# Editing a minibinder against a MaoC-like domain-containing protein

The target is a MaoC-like domain-containing protein.

Target sequence: MTTTVNGLDGLKALVGQSLGSSEWLEITQERVNTFADATDDHQWIHVDVERAGQGPFGGPIAHGYLTLSLVIPLFSSMLTVEGVTMGLNYGLEKVRFPSPVKVGSKIRLTATVLKVEEVAGNGVQSTFDFTVEVDGSSKPACVAQPVFRHYV

Starting binder sequence: MTKVEKVVKAAKAHKAAGLKAKLKVYENAKTGIVWLVLYAYDPDDPDLDENSEPFMVTEIGKIEADELIEQIEDAGFDLSDVSYKLLEYN

The predicted pose of the binder on its target:
Amino acid sequence: MTTTVNGLDGLKALVGQSLGSSEWLEITQERVNTFADATDDHQWIHVDVERAGQGPFGGPIAHGYLTLSLVIPLFSSMLTVEGVTMGLNYGLEKVRFPSPVKVGSKIRLTATVLKVEEVAGNGVQSTFDFTVEVDGSSKPACVAQPVFRHYV
Amino acid sequence: MTKVEKVVKAAKAHKAAGLKAKLKVYENAKTGIVWLVLYAYDPDDPDLDENSEPFMVTEIGKIEADELIEQIEDAGFDLSDVSYKLLEYN
Repeated sequence: MTTTVNGLDGLKALVGQSLGSSEWLEITQERVNTFADATDDHQWIHVDVERAGQGPFGGPIAHGYLTLSLVIPLFSSMLTVEGVTMGLNYGLEKVRFPSPVKVGSKIRLTATVLKVEEVAGNGVQSTFDFTVEVDGSSKPACVAQPVFRHYV
Repeated sequence: MTKVEKVVKAAKAHKAAGLKAKLKVYENAKTGIVWLVLYAYDPDDPDLDENSEPFMVTEIGKIEADELIEQIEDAGFDLSDVSYKLLEYN
């Protein structure tokens, strides 16, 4: 279910609220291999299926930064901000990787709005609390506090 | 510097910086191949523990686990921060 808000006041009204969870997304080997190619990170633990299958995790694991990168499309399915001229991926306050994500696992994003602050130029800066859950696990794959800006 | 010495040096550097550093020895039951894995994390961070994303995953090769643990101790690492797991995959 997508939350839709209007303008900067719509964003301010979300402070302290949960946006719920995205749909589940399966992390495939094809996706991991594509990310490896894009980033030049072909460490065996990500792309060598046979070797990783015999190693500490029983299979290849996703790059932590792939898991982090996927929050953007998952988040865009959860929140729509109307009545703005520009949205900006401003940065991150915190990122941690509490557990690795084995290829074949499903992840989803859960998000809460931590704060919304006015900024110069008729905008707001929004900080979220992101948790990337792994299906069948009590430990998250990633926790992050992304920061976005919206202007009118 | 040996693989073990490199991992232990990294682990000790993290401890000196005020972090927890744990070494896990994984042995594949079928192949006898052993890995040495360093987990380094801030103990005050509630999101992290000794099972979080590893700092280093190093394949040591075929070695007796007791011999590897002895090498870790000889390199100056506290064995109270070392654990062992036998990997049994189907």

All structures and outcomes described here come from a structural model and, though plausible, remain untested by experiment.

## 1. Glu53Tyr

Predicted affinity rises with Glu53Tyr. Both residues at this binder loop position form a backbone-to-backbone hydrogen bond with target Phe97. Glutamate also rests against Phe97, whereas tyrosine packs against target Ile61 and Pro100, a nonpolar surface that probably suits a ring better than a charge. This variant becomes the baseline.

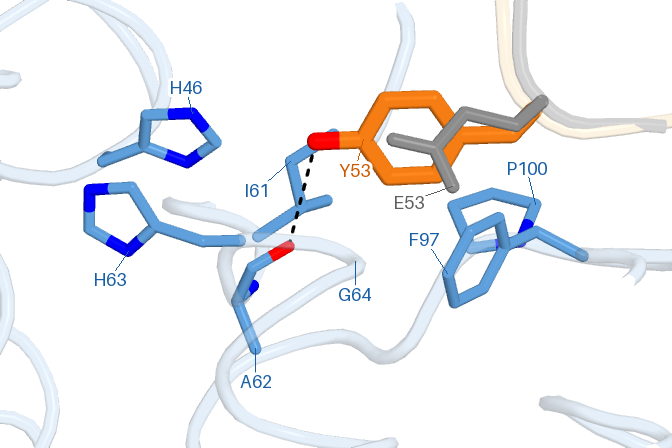
Glu53Tyr near target Ile61, Phe97 and Pro100, with the old side chain gray, the new one orange and target residues blue. Here and below, any dashes link polar atoms that lie close in one sampled model; some don't hold up in repeat predictions, and the text doesn't count them.

## 2. Asn28Ser

For the Asn28Ser variant, modelled binding is weaker. Asn28, on the binder's first strand, hydrogen-bonds to the backbone of target Gln54, which the shorter serine scarcely reaches. Binder Tyr89 also loses its bond to the backbone of target Gly55. These losses seem to outweigh new packing between binder Tyr53 and target Phe97, and Asn28 stays.

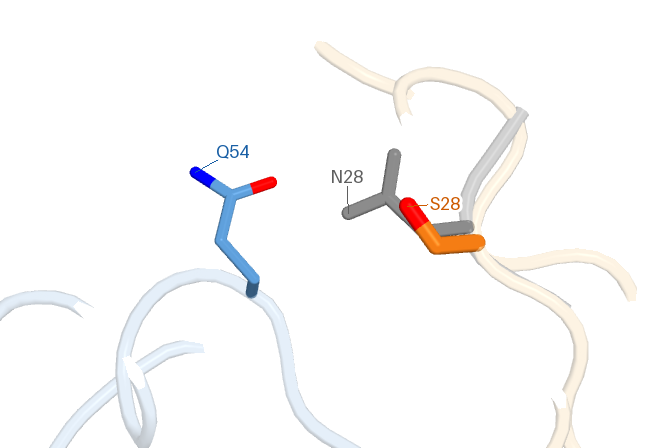
Asn28Ser beside target Gln54.

## 3. Leu48Val

Against the target, the Leu48Val form is predicted to match the baseline. Either loop side chain lies against target Arg96, so the smaller one appears sufficient. The backbone bond between binder Tyr53 and target Phe97 drops out at no evident cost. Leu48 is retained.

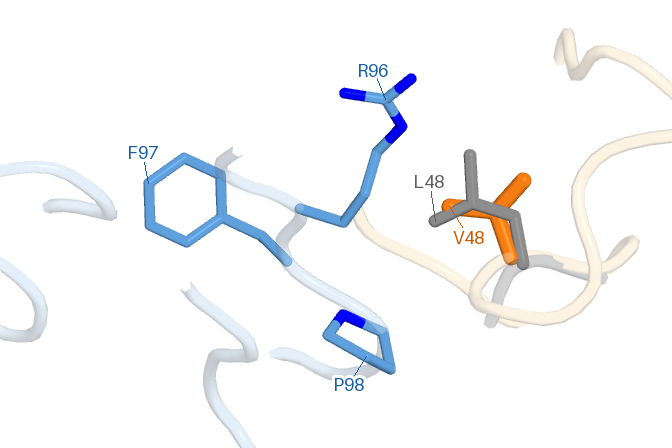
Leu48Val near target Arg96, Phe97 and Pro98.

## 4. Tyr26Leu

Tyr26Leu reduces predicted binding. Tyr26, on the first strand, rests on target Pro56, and aromatic rings often stack well against proline. The leucine variant cannot be placed reliably, so its contacts offer no explanation. Tyr26 stays.

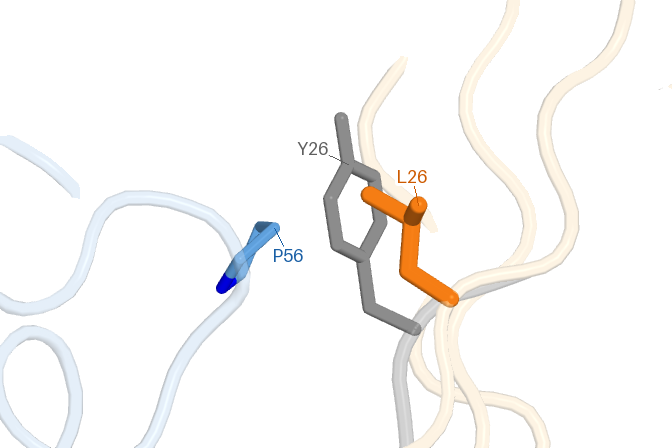
Tyr26Leu beside target Pro56.

## 5. Tyr39Trp

Predicted affinity holds level with Tyr39Trp. On the second strand, tyrosine only grazes target Phe57, and tryptophan finds no lasting contact. Binder Tyr53 gains packing on target Phe97, while binder Val57 loses it on target Phe57. The larger ring is not adopted.

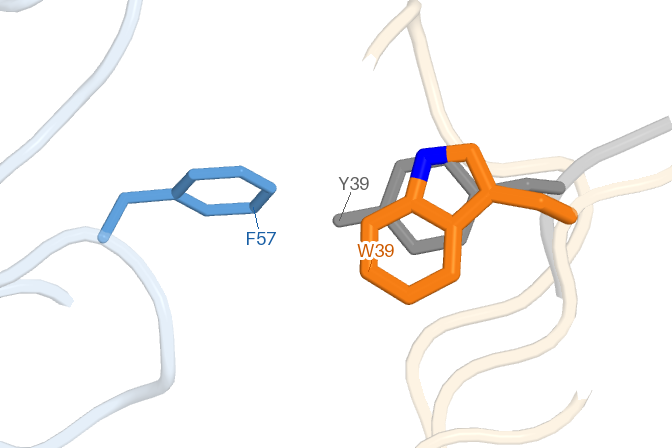
Tyr39Trp near target Phe57.

## 6. Trp35Tyr

For the Trp35Tyr variant, modelled binding is far stronger. Tryptophan, on the second strand, packs against target Trp44, Gln54, Gly55 and Pro56. Tyrosine keeps the packing on Trp44, Gly55 and Pro56 and hydrogen-bonds to the Gln54 backbone. Elsewhere, binder Tyr53 gains contact with target Gly64 and Phe97, while binder Val57 leaves target Pro56.

The gain plausibly comes from a smaller ring that still covers the surface while its hydroxyl satisfies a backbone group. This variant becomes the baseline.

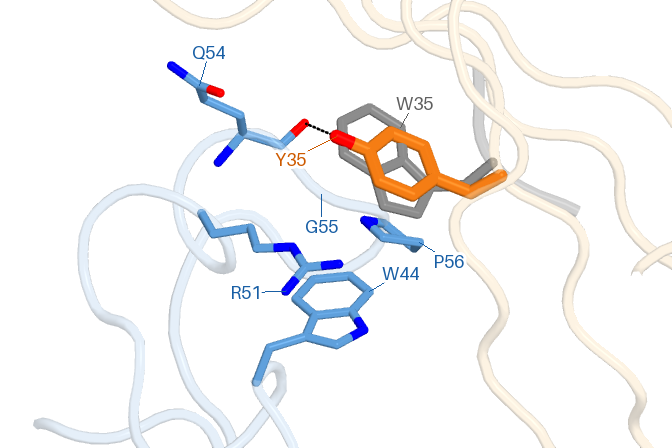
Trp35Tyr among target Trp44, Gln54, Gly55 and Pro56.

## 7. Asp47Val

The Asp47Val form is predicted to perform on a par with the baseline. Asp47, in the binder loop, forms a salt bridge with target Lys94 and touches Arg96 and Val143. Valine instead packs on target Arg96 and Pro98, while binder Asp45 takes up a bridge to Lys94, which may compensate. Asp47 is kept.

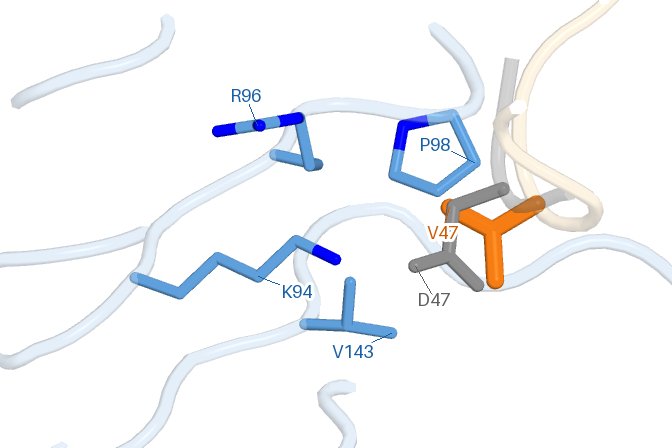
Asp47Val near target Lys94, Arg96, Pro98 and Val143.

## 8. Pro54Tyr

Pro54Tyr weakens predicted binding. The loop proline packs on target Phe57, and tyrosine extends that contact to target Ile61. However, neighbouring binder Tyr53 loses its packing on target Ile61 and Gly64 and its hydrogen bond to the Ala62 backbone. The new ring may displace its neighbour, or the loop may need proline's rigidity. Pro54 stays.

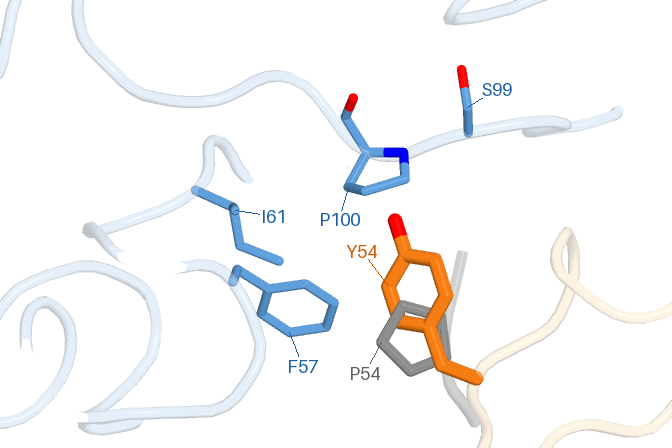
Pro54Tyr near target Phe57, Ile61 and Pro100.

## 9. Ser52Val

Predicted affinity goes up with Ser52Val. The loop serine touches target Pro98 and hydrogen-bonds to its backbone; with valine, the bond joins backbone to backbone. Binder Asp45 gains a salt bridge to target Lys94, and binder Leu48 and Pro54 settle against target Pro98 and Pro100, respectively. Valine branches at its beta carbon and favors an extended backbone, which may seat the whole loop better. This variant becomes the baseline.

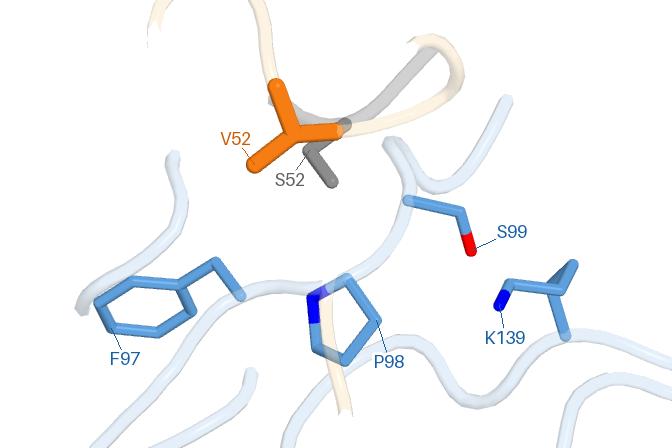
Ser52Val beside target Phe97, Pro98 and Ser99.

## 10. Asp47Val with Val52 in place

For Asp47Val on the new baseline, modelled binding is again essentially unchanged. Valine trades the bridge to target Lys94 and contact with Val143 for packing on Pro98, and binder Pro54 slips off target Pro100. Binder Asp45 already pairs with Lys94, which may make the charge at position 47 dispensable. Asp47 remains.

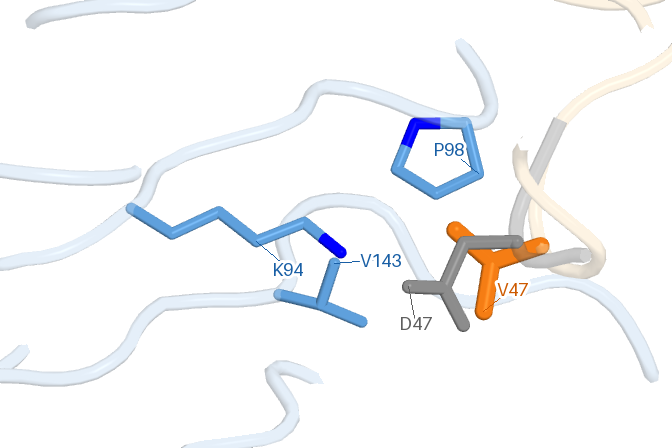
Asp47Val near target Lys94, Pro98 and Val143.

## 11. Lys85Thr

The Lys85Thr form performs much like the baseline in the prediction. Neither residue at this position on the fourth strand holds a contact with the target, which likely explains the indifference. Lys85 is retained.

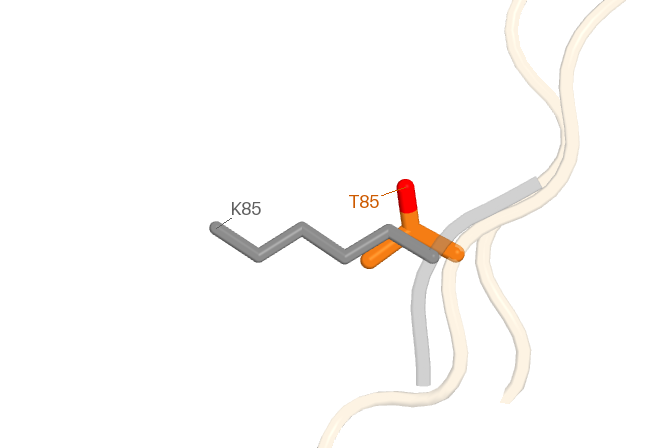
Lys85Thr, with no target residue close enough to be drawn.

## 12. Tyr53Met

Tyr53Met leaves predicted binding about where it was. Methionine preserves the packing on target Ile61, Phe97 and Pro100 and the backbone bond to Phe97. It gives up tyrosine's contact with target Gly64 and bond to Ala62, and binder Pro54 loses target Pro100. Nonpolar bulk therefore seems to matter more here than the ring or hydroxyl. Tyr53 stays.

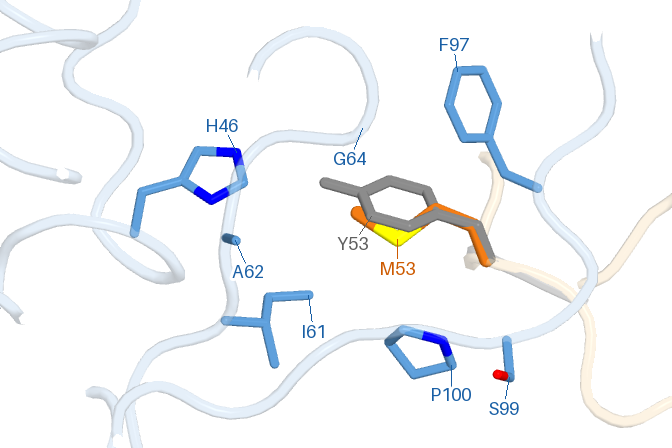
Tyr53Met among target Ile61, Ala62, Gly64, Phe97 and Pro100.

## 13. Ala75Leu

Predicted affinity stays flat with Ala75Leu. The position lies in the binder's second helix, where neither alanine nor the larger leucine steadily engages the target. The edit is not carried forward.

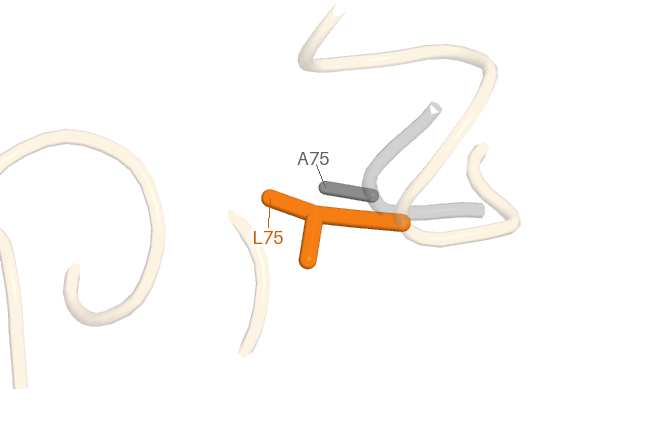
Ala75Leu, with no target residue near enough to appear.

## 14. Val52Ala

For the Val52Ala variant, modelled binding is poorer. Alanine touches target Pro98 but lacks valine's backbone bond to it. The bridge from binder Asp45 to target Lys94 and the packing of binder Pro54 on target Pro100 also disappear. Both arrived with valine, supporting the idea that branching positions the loop. Val52 is kept.

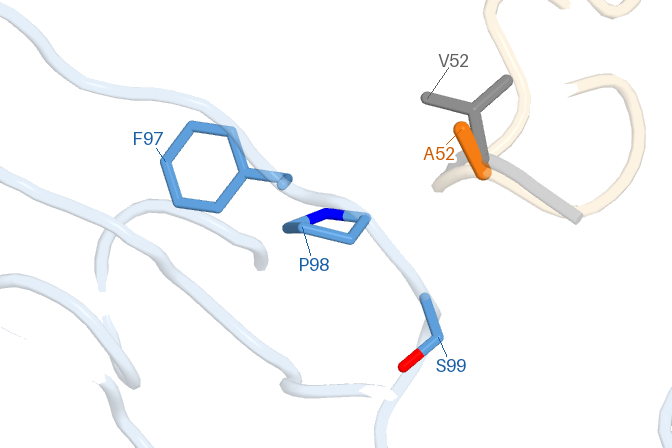
Val52Ala beside target Phe97, Pro98 and Ser99.

## 15. Asp45Gln

The Asp45Gln form is predicted to bind less well than the baseline. Asp45, in the loop, forms salt bridges with target Lys94 and Arg96, whereas neutral glutamine only hydrogen-bonds to Lys94. Binder Asp47 also loses its hold on target Lys94 and Val143. This basic patch appears to favor a negative charge at position 45, and Asp45 stays.

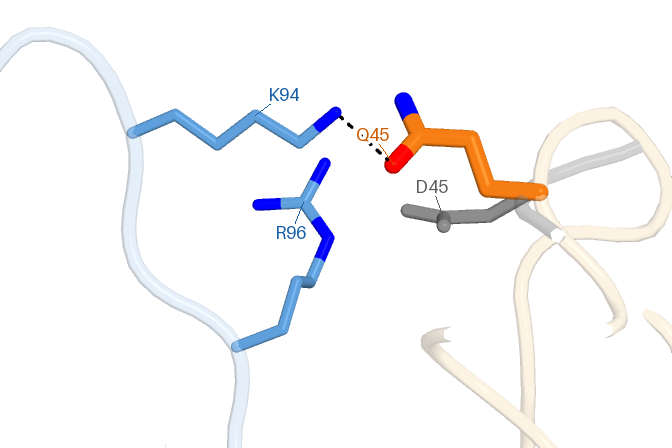
Asp45Gln facing target Lys94 and Arg96.

## 16. Val52Ile

Val52Ile makes little difference to predicted binding. Isoleucine, also beta-branched, keeps the backbone bond with target Pro98, although binder Pro54 loses contact with target Pro100. The extra carbon brings no apparent benefit, and Val52 remains.

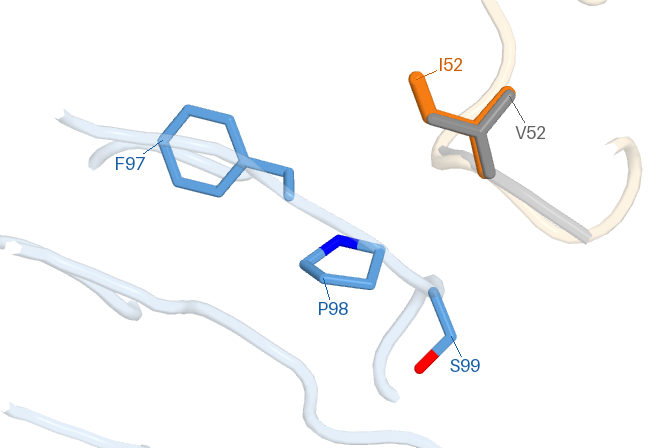
Val52Ile beside target Phe97, Pro98 and Ser99.

## What the target favors

The best design carries Trp35Tyr+Ser52Val+Glu53Tyr. It is predicted to bind far better than the starting design, through a confidently modelled interface.

Final binder sequence: MTKVEKVVKAAKAHKAAGLKAKLKVYENAKTGIVYLVLYAYDPDDPDLDENVYPFMVTEIGKIEADELIEQIEDAGFDLSDVSYKLLEYN

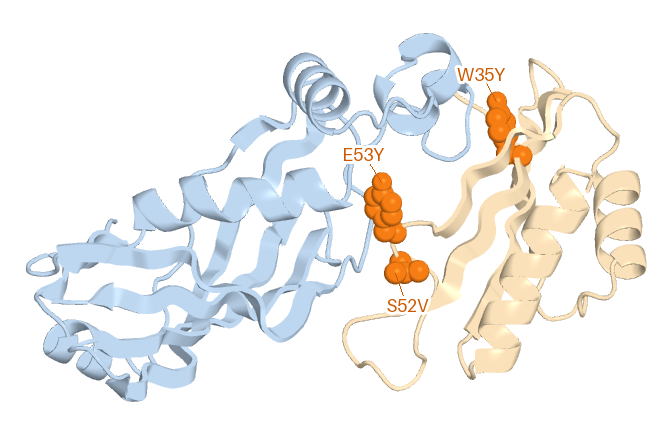
The final complex, with the target pale blue, the binder pale orange and side chains that differ from the start as orange spheres.

Around target Gln54 to Pro56, the predictions favor aromatic packing combined with hydrogen bonds to the target backbone. Binder position 35 prefers tyrosine to tryptophan by a wide margin, supported by Tyr26 on Pro56 and Asn28 reaching Gln54. Binder Leu87 and Tyr89 also cover this region but are untested.

Along target Phe97 to Pro100, they favor beta-branched valine or isoleucine at binder position 52, tyrosine or methionine at 53, and proline at 54. Target Lys94 and Arg96 are best met by an acidic Asp45, while positions 47 and 48 each tolerate valine. Salt bridges from binder Asp49 and Glu59 to target Lys139 and Arg51, respectively, are also present but untested.

The predictions argue against leucine at binder position 26, shortening Asn28, neutralizing Asp45, serine or alanine at 52, glutamate at 53, and tyrosine at 54. The edits tried at 39, 75 and 85, which have little or no contact with the target, bring no predicted gain.